Side-chain swaps in a nanobody against a DnaA N-terminal domain-containing protein

The target was a DnaA N-terminal domain-containing protein, possibly just one domain of it: MPLDLPTLRSQWNQVLDHLERTDRVTWIAFFDARLAALDGTTLTLDFSDSRKFGAPHEYSAVRDRQIQSLVAAIFSITGEMLEVVEK

The starting binder was a nanobody, numbered sequentially along its chain: DVQLQASGGGSVQAGGSLRLSCVASQNNIIFILMGWYRQVPGSQRERVALIGDDITRYAGSVEGRFTISRDNAKNSIYLQMNNLKPEDSAVYYCRALSKRSYWGQGTQVTVSS

Backbone model:
Amino acid sequence: MPLDLPTLRSQWNQVLDHLERTDRVTWIAFFDARLAALDGTTLTLDFSDSRKFGAPHEYSAVRDRQIQSLVAAIFSITGEMLEVVEK
Amino acid sequence: DVQLQASGGGSVQAGGSLRLSCVASQNNIIFILMGWYRQVPGSQRERVALIGDDITRYAGSVEGRFTISRDNAKNSIYLQMNNLKPEDSAVYYCRALSKRSYWGQGTQVTVSS
């Protein structure tokens, strides 16, 4: 069956654990994310809680690389290729 | 802009083999994930075989018969399809993911009994 949001939520700790083992800096960037939506192969993450304490997010090459590491971790755990966008 | 060119489809009898190729137009972009999907008319595209850095995943219906491989120097992936069955008939699309997904135009595979 295609991956849906409830299934991804049930696997999310495994994704974060994999990311912590393979790219701890990226794990720090994403561990507080909420899974807002999964539409087709696009996963939307919500960082509202994280933004309460920090400067506004800026687009950067570092952030792009971190998203790539997260996408690889999601693939390793779920077997799905998901695009990730941030809310 | 990146374009993916899928090729290698054709018609074969059941039990036959085909090898699909997908080549990206630019070699200076590193794709995190690449893979093959397939679609028959009236259905959604379905995952066939996906490859990351050191991990592959297959749909259960093709595992043991299909092998995905990747050549990062050529920015290409391949799908070796053995022991083909009529239910494998579809348009096969390659996909590559970096910040966004890129899709090829597809290549038709037709397997007759």

Every structure and binding outcome described here was computed, and none was measured.

Round 1 applied Gly35Asn/Leu97Val/Ser101Val to the starting design, the current lead, and was predicted to destabilize the complex severely. In the binder's CDR3 loop, Leu97 had rested against target Val71, Met81 and Glu83, and Ser101 against Glu83; Gly35 in CDR1 only grazed Met81. The variant had no reliable binding pose. Valine may have been too short at 97, but no swap could be blamed individually.

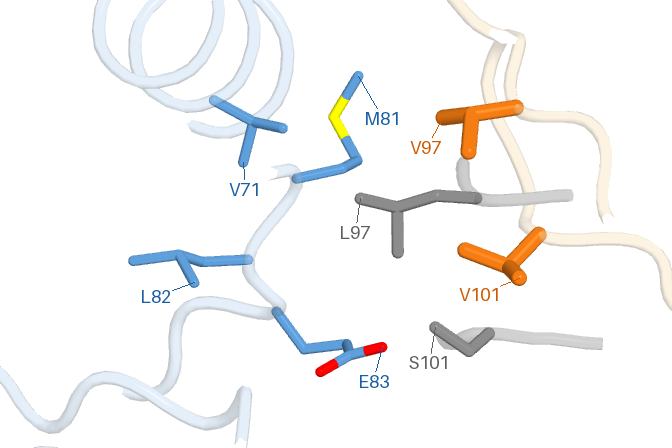
Leu97Val and Ser101Val near target Val71, Met81 and Glu83, with old side chains gray, new ones orange and target residues blue. Here and below, any dashes link polar atoms that lie close in one sampled model; the description keeps to bonds found in a majority of the models.

In round 2, with Ile51Ser/Arg95Phe/Ser98Thr in place, the binder was expected to bind far more weakly. Its Ile51 and Ser98 had been marginal, but Arg95 in CDR3 had packed against and hydrogen-bonded to both target Thr41 and Met81, the latter through the backbone. Phenylalanine cannot donate such bonds, a possible reason why no dependable pose emerged.

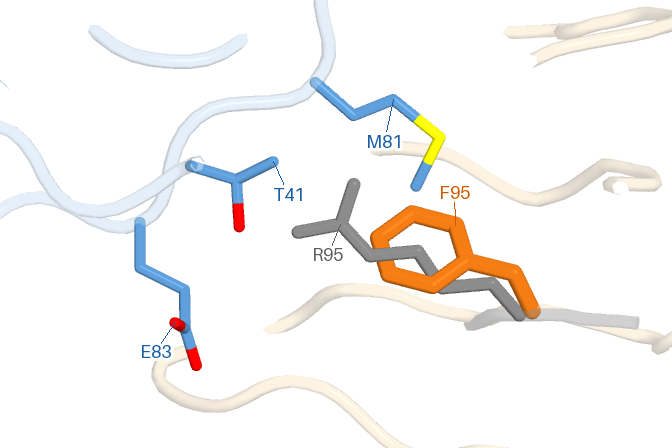
Arg95Phe, overlaid on the lead's pose, near target Thr41, Met81 and Glu83.

Round 3 tested Leu33Trp, and predicted affinity fell steeply. In CDR1, Leu33 had sat against a hydrophobic patch formed by target Val71, Phe75 and Met81. The variant could not be placed with confidence, suggesting that tryptophan had suitable chemistry but too much bulk.

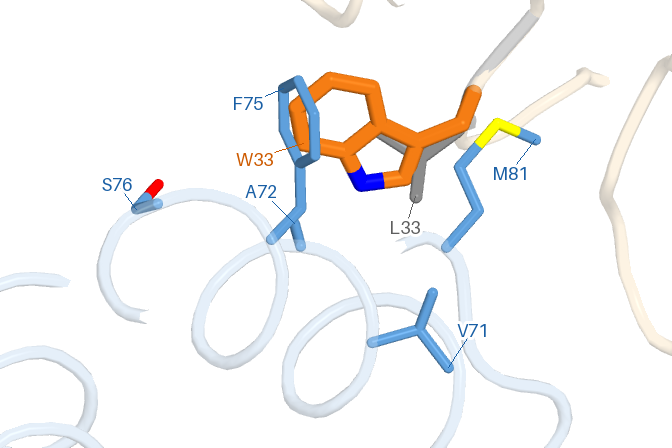
Leu33Trp, overlaid on the lead's pose, near target Val71, Phe75 and Met81.

Round 4, Leu97Ile/Ser98Gly/Ser101Gly, greatly destabilized the modelled complex and left its pose uncertain. Isoleucine changed the shape that the binder presented to target Val71, Met81 and Glu83, while the glycines removed side chains beside target Gln68 and Glu83. Poorer packing or a floppier CDR3 could have been responsible.

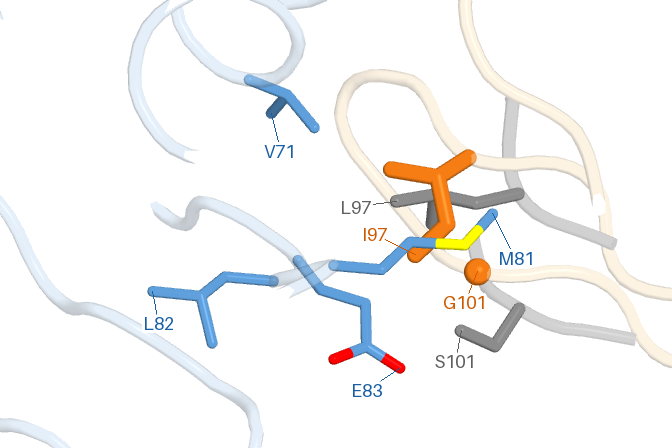
Leu97Ile and Ser101Gly near target Val71, Met81 and Glu83.

With Leu50Trp/Ile51Phe/Arg57Gln in round 5, predicted binding was much worse. In the binder's CDR2, Leu50 had packed against target Phe75 and Met81, and Ile51 had brushed Phe75. Arg57 had lain against Phe75 and Gly79 and hydrogen-bonded to the backbone of Ser76. No convincing pose remained, perhaps because the new rings crowded the surface around Phe75.

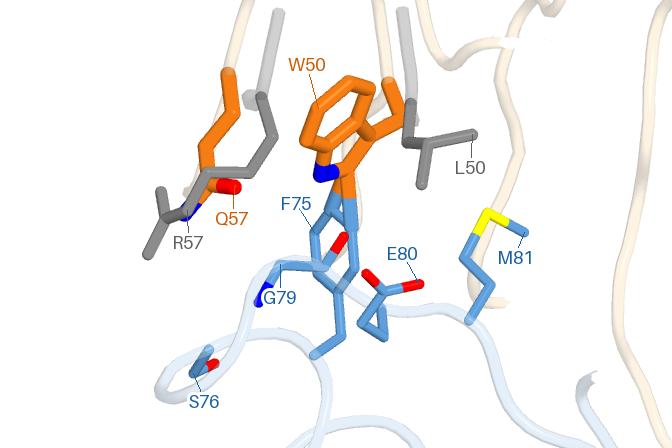
Leu50Trp and Arg57Gln near target Phe75, Ser76, Gly79 and Met81.

Round 6 introduced Ile55Trp, and computed affinity dropped sharply. Ile55 in CDR2 had covered target Phe75 and Ser76, at the end of a helix. The variant lacked a trustworthy pose, so the large indole ring probably fitted poorly where a compact aliphatic group had sat.

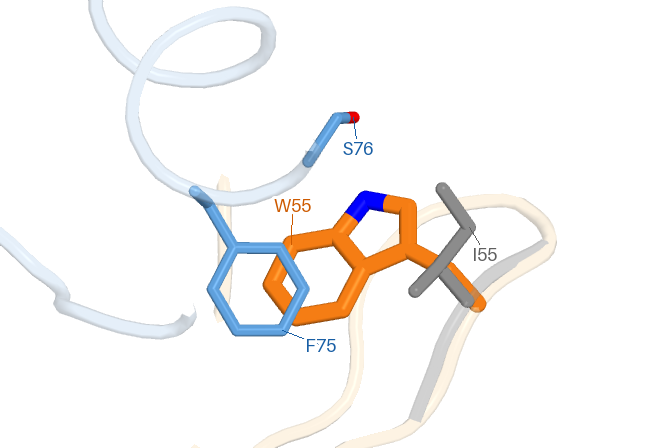
Ile55Trp, overlaid on the lead's pose, near target Phe75 and Ser76.

In round 7, Gly52His left the predicted stability of the complex about unchanged. Glycine in CDR2 had hardly reached target Phe75, whereas histidine packed against both Phe75 and Ala72. Binder Leu50 also gained contact with target Glu80, but binder Leu33 lost Val71. The added packing brought no net benefit, and the starting design remained the current lead.

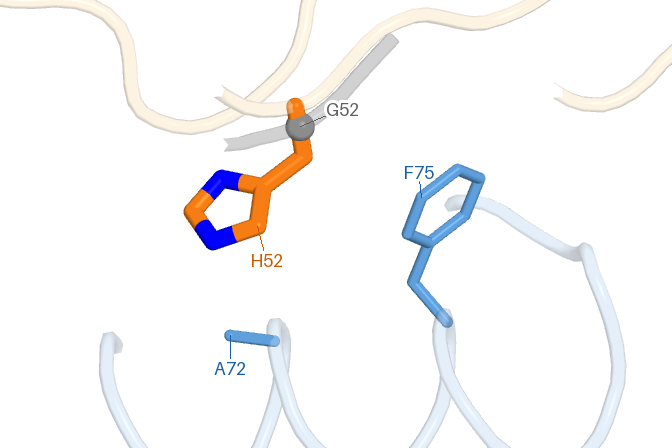
Gly52His beside target Ala72 and Phe75.

Carrying Arg95Asn in round 8, the binder was predicted to bind far less well, and it found no reliable pose. Asparagine can donate hydrogen bonds, but it is neutral and much shorter than arginine. Together with round 2, this suggested that reaching target Thr41 and the Met81 backbone required a long donor, possibly a charged one.

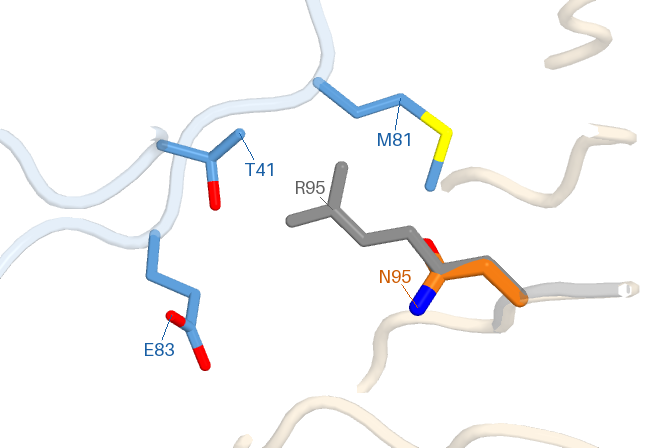
Arg95Asn, overlaid on the lead's pose, near target Thr41, Met81 and Glu83.

Round 9 combined Leu50Phe/Ile51Phe/Gly52Arg, and expected affinity went down heavily. All three binder positions had been next to target Phe75, although only Leu50 had packed firmly. Enlarging them together may have overfilled the space, but without a credible pose the cause stayed uncertain.

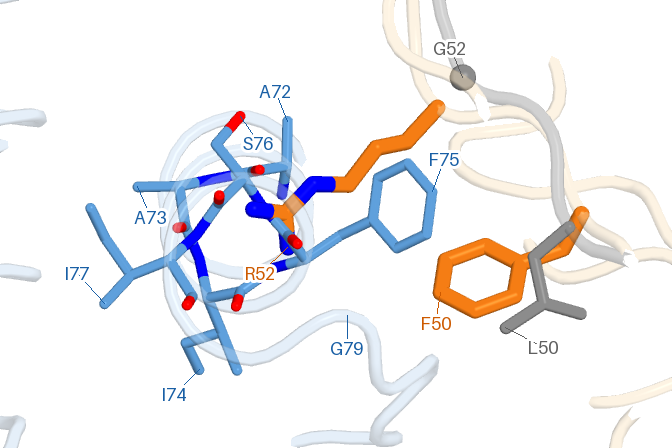
Gly52Arg and Leu50Phe, overlaid on the lead's pose, near target Ala72 through Ile77 and Gly79.

In round 10, Arg100Ile stabilized the modelled complex. This CDR3 position made only glancing contact with target Glu83 before and after, but neighboring binder Ser101 gained a hydrogen bond to Glu83. The benefit may have been indirect, with the β-branched isoleucine settling the loop against the target's strand. This variant became the current lead.

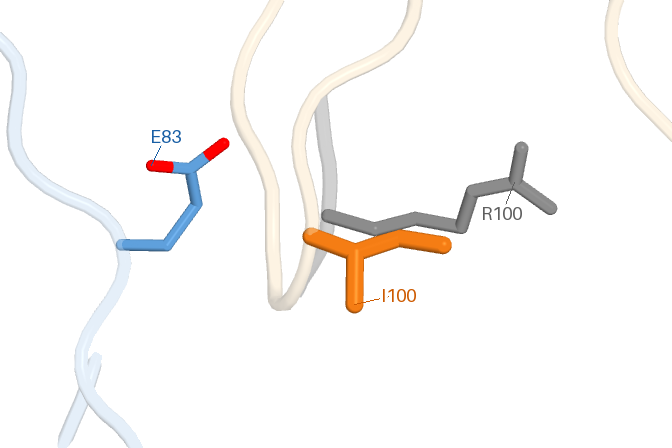
Arg100Ile near target Glu83.

With Ser101His added in round 11, predicted binding became far weaker. Binder Ser101 had both packed against and hydrogen-bonded to target Glu83, and the histidine variant had no dependable pose. Its ring may have been too large. Valine and glycine had also fared badly here, though only alongside other swaps.

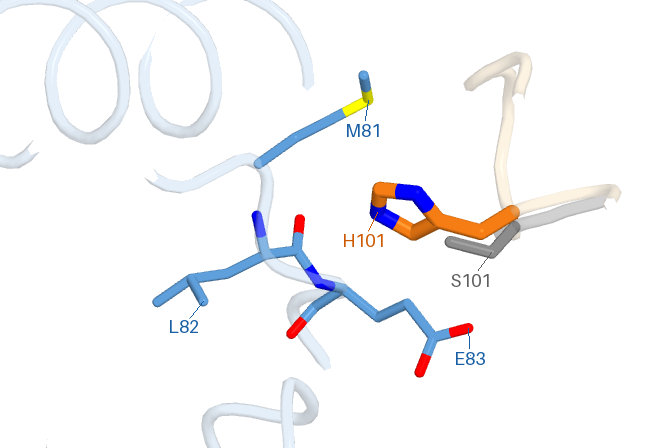
Ser101His near target Met81, Leu82 and Glu83.

Round 12 tested Leu33Ile, and predicted affinity rose. Isoleucine kept the contacts with target Phe75 and Met81 but gave up Val71, while binder Leu50 gained Glu80. The same exchange had occurred in round 7 without benefit, so contacts alone did not explain the gain. Set against the tryptophan result, it suggested a site sensitive to size and shape. The swap joined Arg100Ile in the current lead.

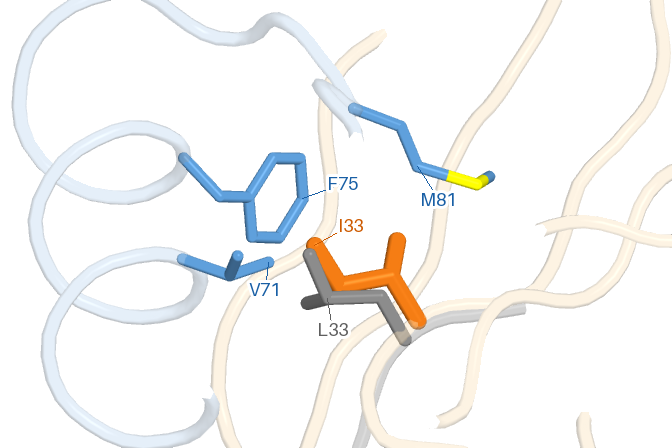
Leu33Ile near target Val71, Phe75 and Met81.

Round 13, Leu50Phe, was predicted to destabilize the complex markedly. Phenylalanine still met target Phe75 and Met81 but lost Glu80. Binder Arg47, in the framework, now packed against Glu80 and lost its hydrogen bond to the target's Gly79 backbone. The ring seemed to disturb the fit along this target loop, consistent with the other variants carrying an aromatic residue at 50.

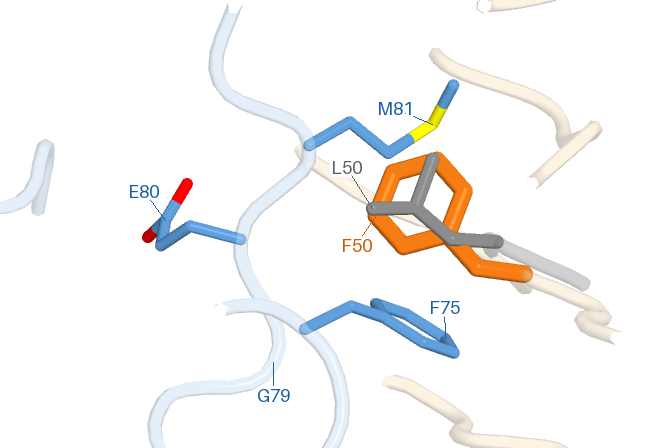
Leu50Phe near target Phe75, Gly79, Glu80 and Met81.

In round 14, with Ile32Val/Arg57Asn/Lys99Ser in place, the binder was expected to bind better. In CDR1, Ile32 had by then packed only against target Gln68, whereas Val32 also reached Val71 and Ala72. Asn57 stayed against target Phe75 and Gly79 without arginine's hydrogen bond to Ser76. In CDR3, Ser99 gave up lysine's salt bridge to target Asp64 but packed against Asp64 and Ile67.

Elsewhere, binder Arg47 lost its hydrogen bond to target Gly79, binder Ser101 lost one to Glu83, and binder Arg95 stopped packing against Thr41. Smaller side chains may have let the binder sit closer to the target's helix, outweighing these losses. No swap was tested alone, and all three passed into the current lead.

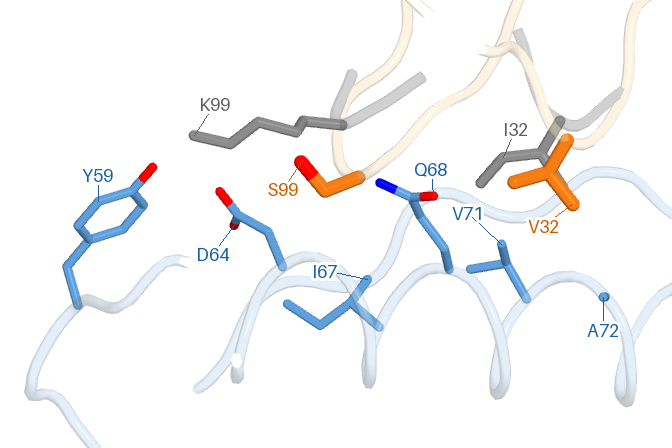
Lys99Ser and Ile32Val near target Asp64, Ile67, Gln68, Val71 and Ala72.

Round 15 introduced Ile30Thr/Gly52His/Ile100Arg, and computed affinity stayed roughly level. In CDR1, Thr30 lost isoleucine's faint contact with target Gln68. His52 again packed against target Ala72 and Phe75, binder Ile55 lost target Ser76, and the restored Arg100 merely skimmed Glu83. Opposing effects may have cancelled, and the current lead was retained.

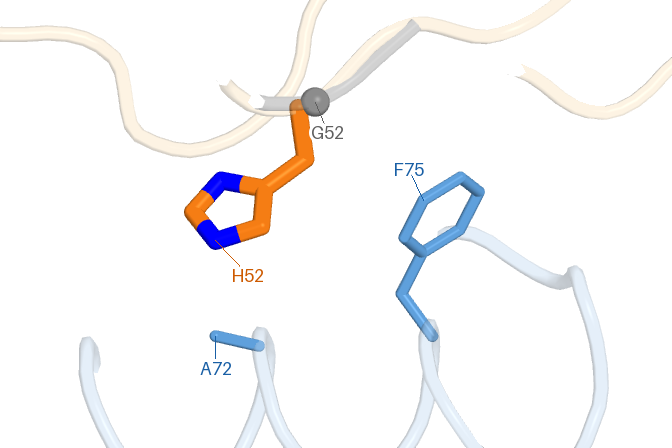
Gly52His beside target Ala72 and Phe75.

In round 16, Gly52His alone destabilized the modelled complex. Histidine packed against target Ala72 and Phe75 as before, and binder Ile55 again lost Ser76, hinting that the two competed for space. Round 15 had shown the same changes without a net penalty, however, so they were not a full explanation. A swap that had been neutral in round 7 was unfavorable in this background.

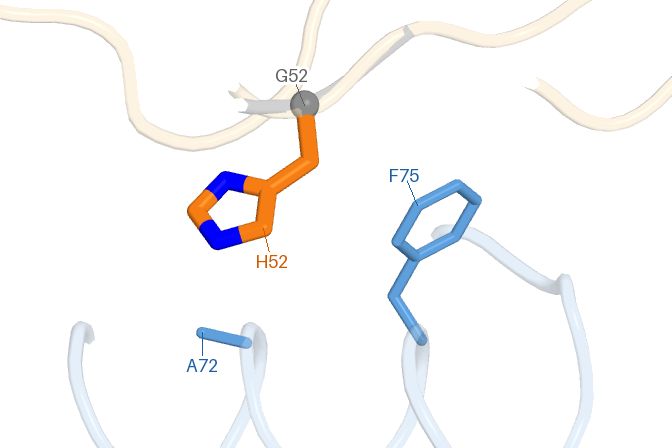
Gly52His next to target Ala72 and Phe75.

With Asp53Glu in round 17, the binder was predicted to bind about as well as the current lead. Neither residue at this CDR2 position made lasting contact with the target, so lengthening the acidic side chain probably mattered little. The swap was not kept.

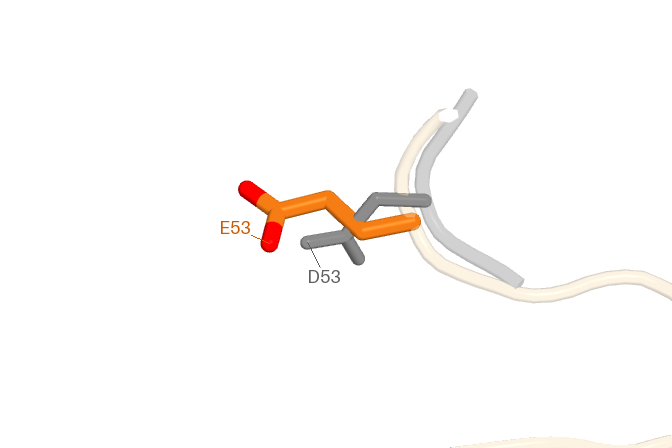
Asp53Glu, with no target residue close enough to be drawn.

The best design was the lead from round 14, carrying Ile32Val/Leu33Ile/Arg57Asn/Lys99Ser/Arg100Ile. It had a confidently modelled interface and was predicted to bind far better than the starting design.

Its sequence was: DVQLQASGGGSVQAGGSLRLSCVASQNNIIFVIMGWYRQVPGSQRERVALIGDDITNYAGSVEGRFTISRDNAKNSIYLQMNNLKPEDSAVYYCRALSSISYWGQGTQVTVSS

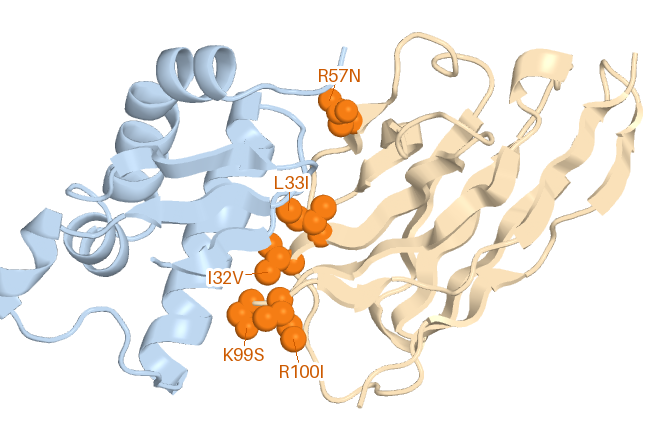
The whole final complex, with the target pale blue, the binder pale orange and side chains that differ from the start as orange spheres.

The predictions favored compact aliphatic side chains over the target's hydrophobic patch of Val71, Phe75 and Met81, supplied by binder Val32, Ile33, Leu50, Ile55 and Leu97. Around that patch, they favored keeping the long donor Arg95 for target Thr41 and the Met81 backbone, and a small Ser101 against Glu83, to which its backbone hydrogen-bonded in the final model. Binder Arg47 kept a salt bridge to target Glu80, although it was never varied. Short polar residues at binder positions 57 and 99 were favored in combination with Val32, so the salt bridge to target Asp64 appeared dispensable. Isoleucine at 100 helped when introduced, apparently indirectly.

The predictions argued against aromatic rings at binder positions 33, 50, 55 and 101, against replacing Arg95, and against filling the space at Gly52. On this target, they favored a close fit of modestly sized side chains over added bulk.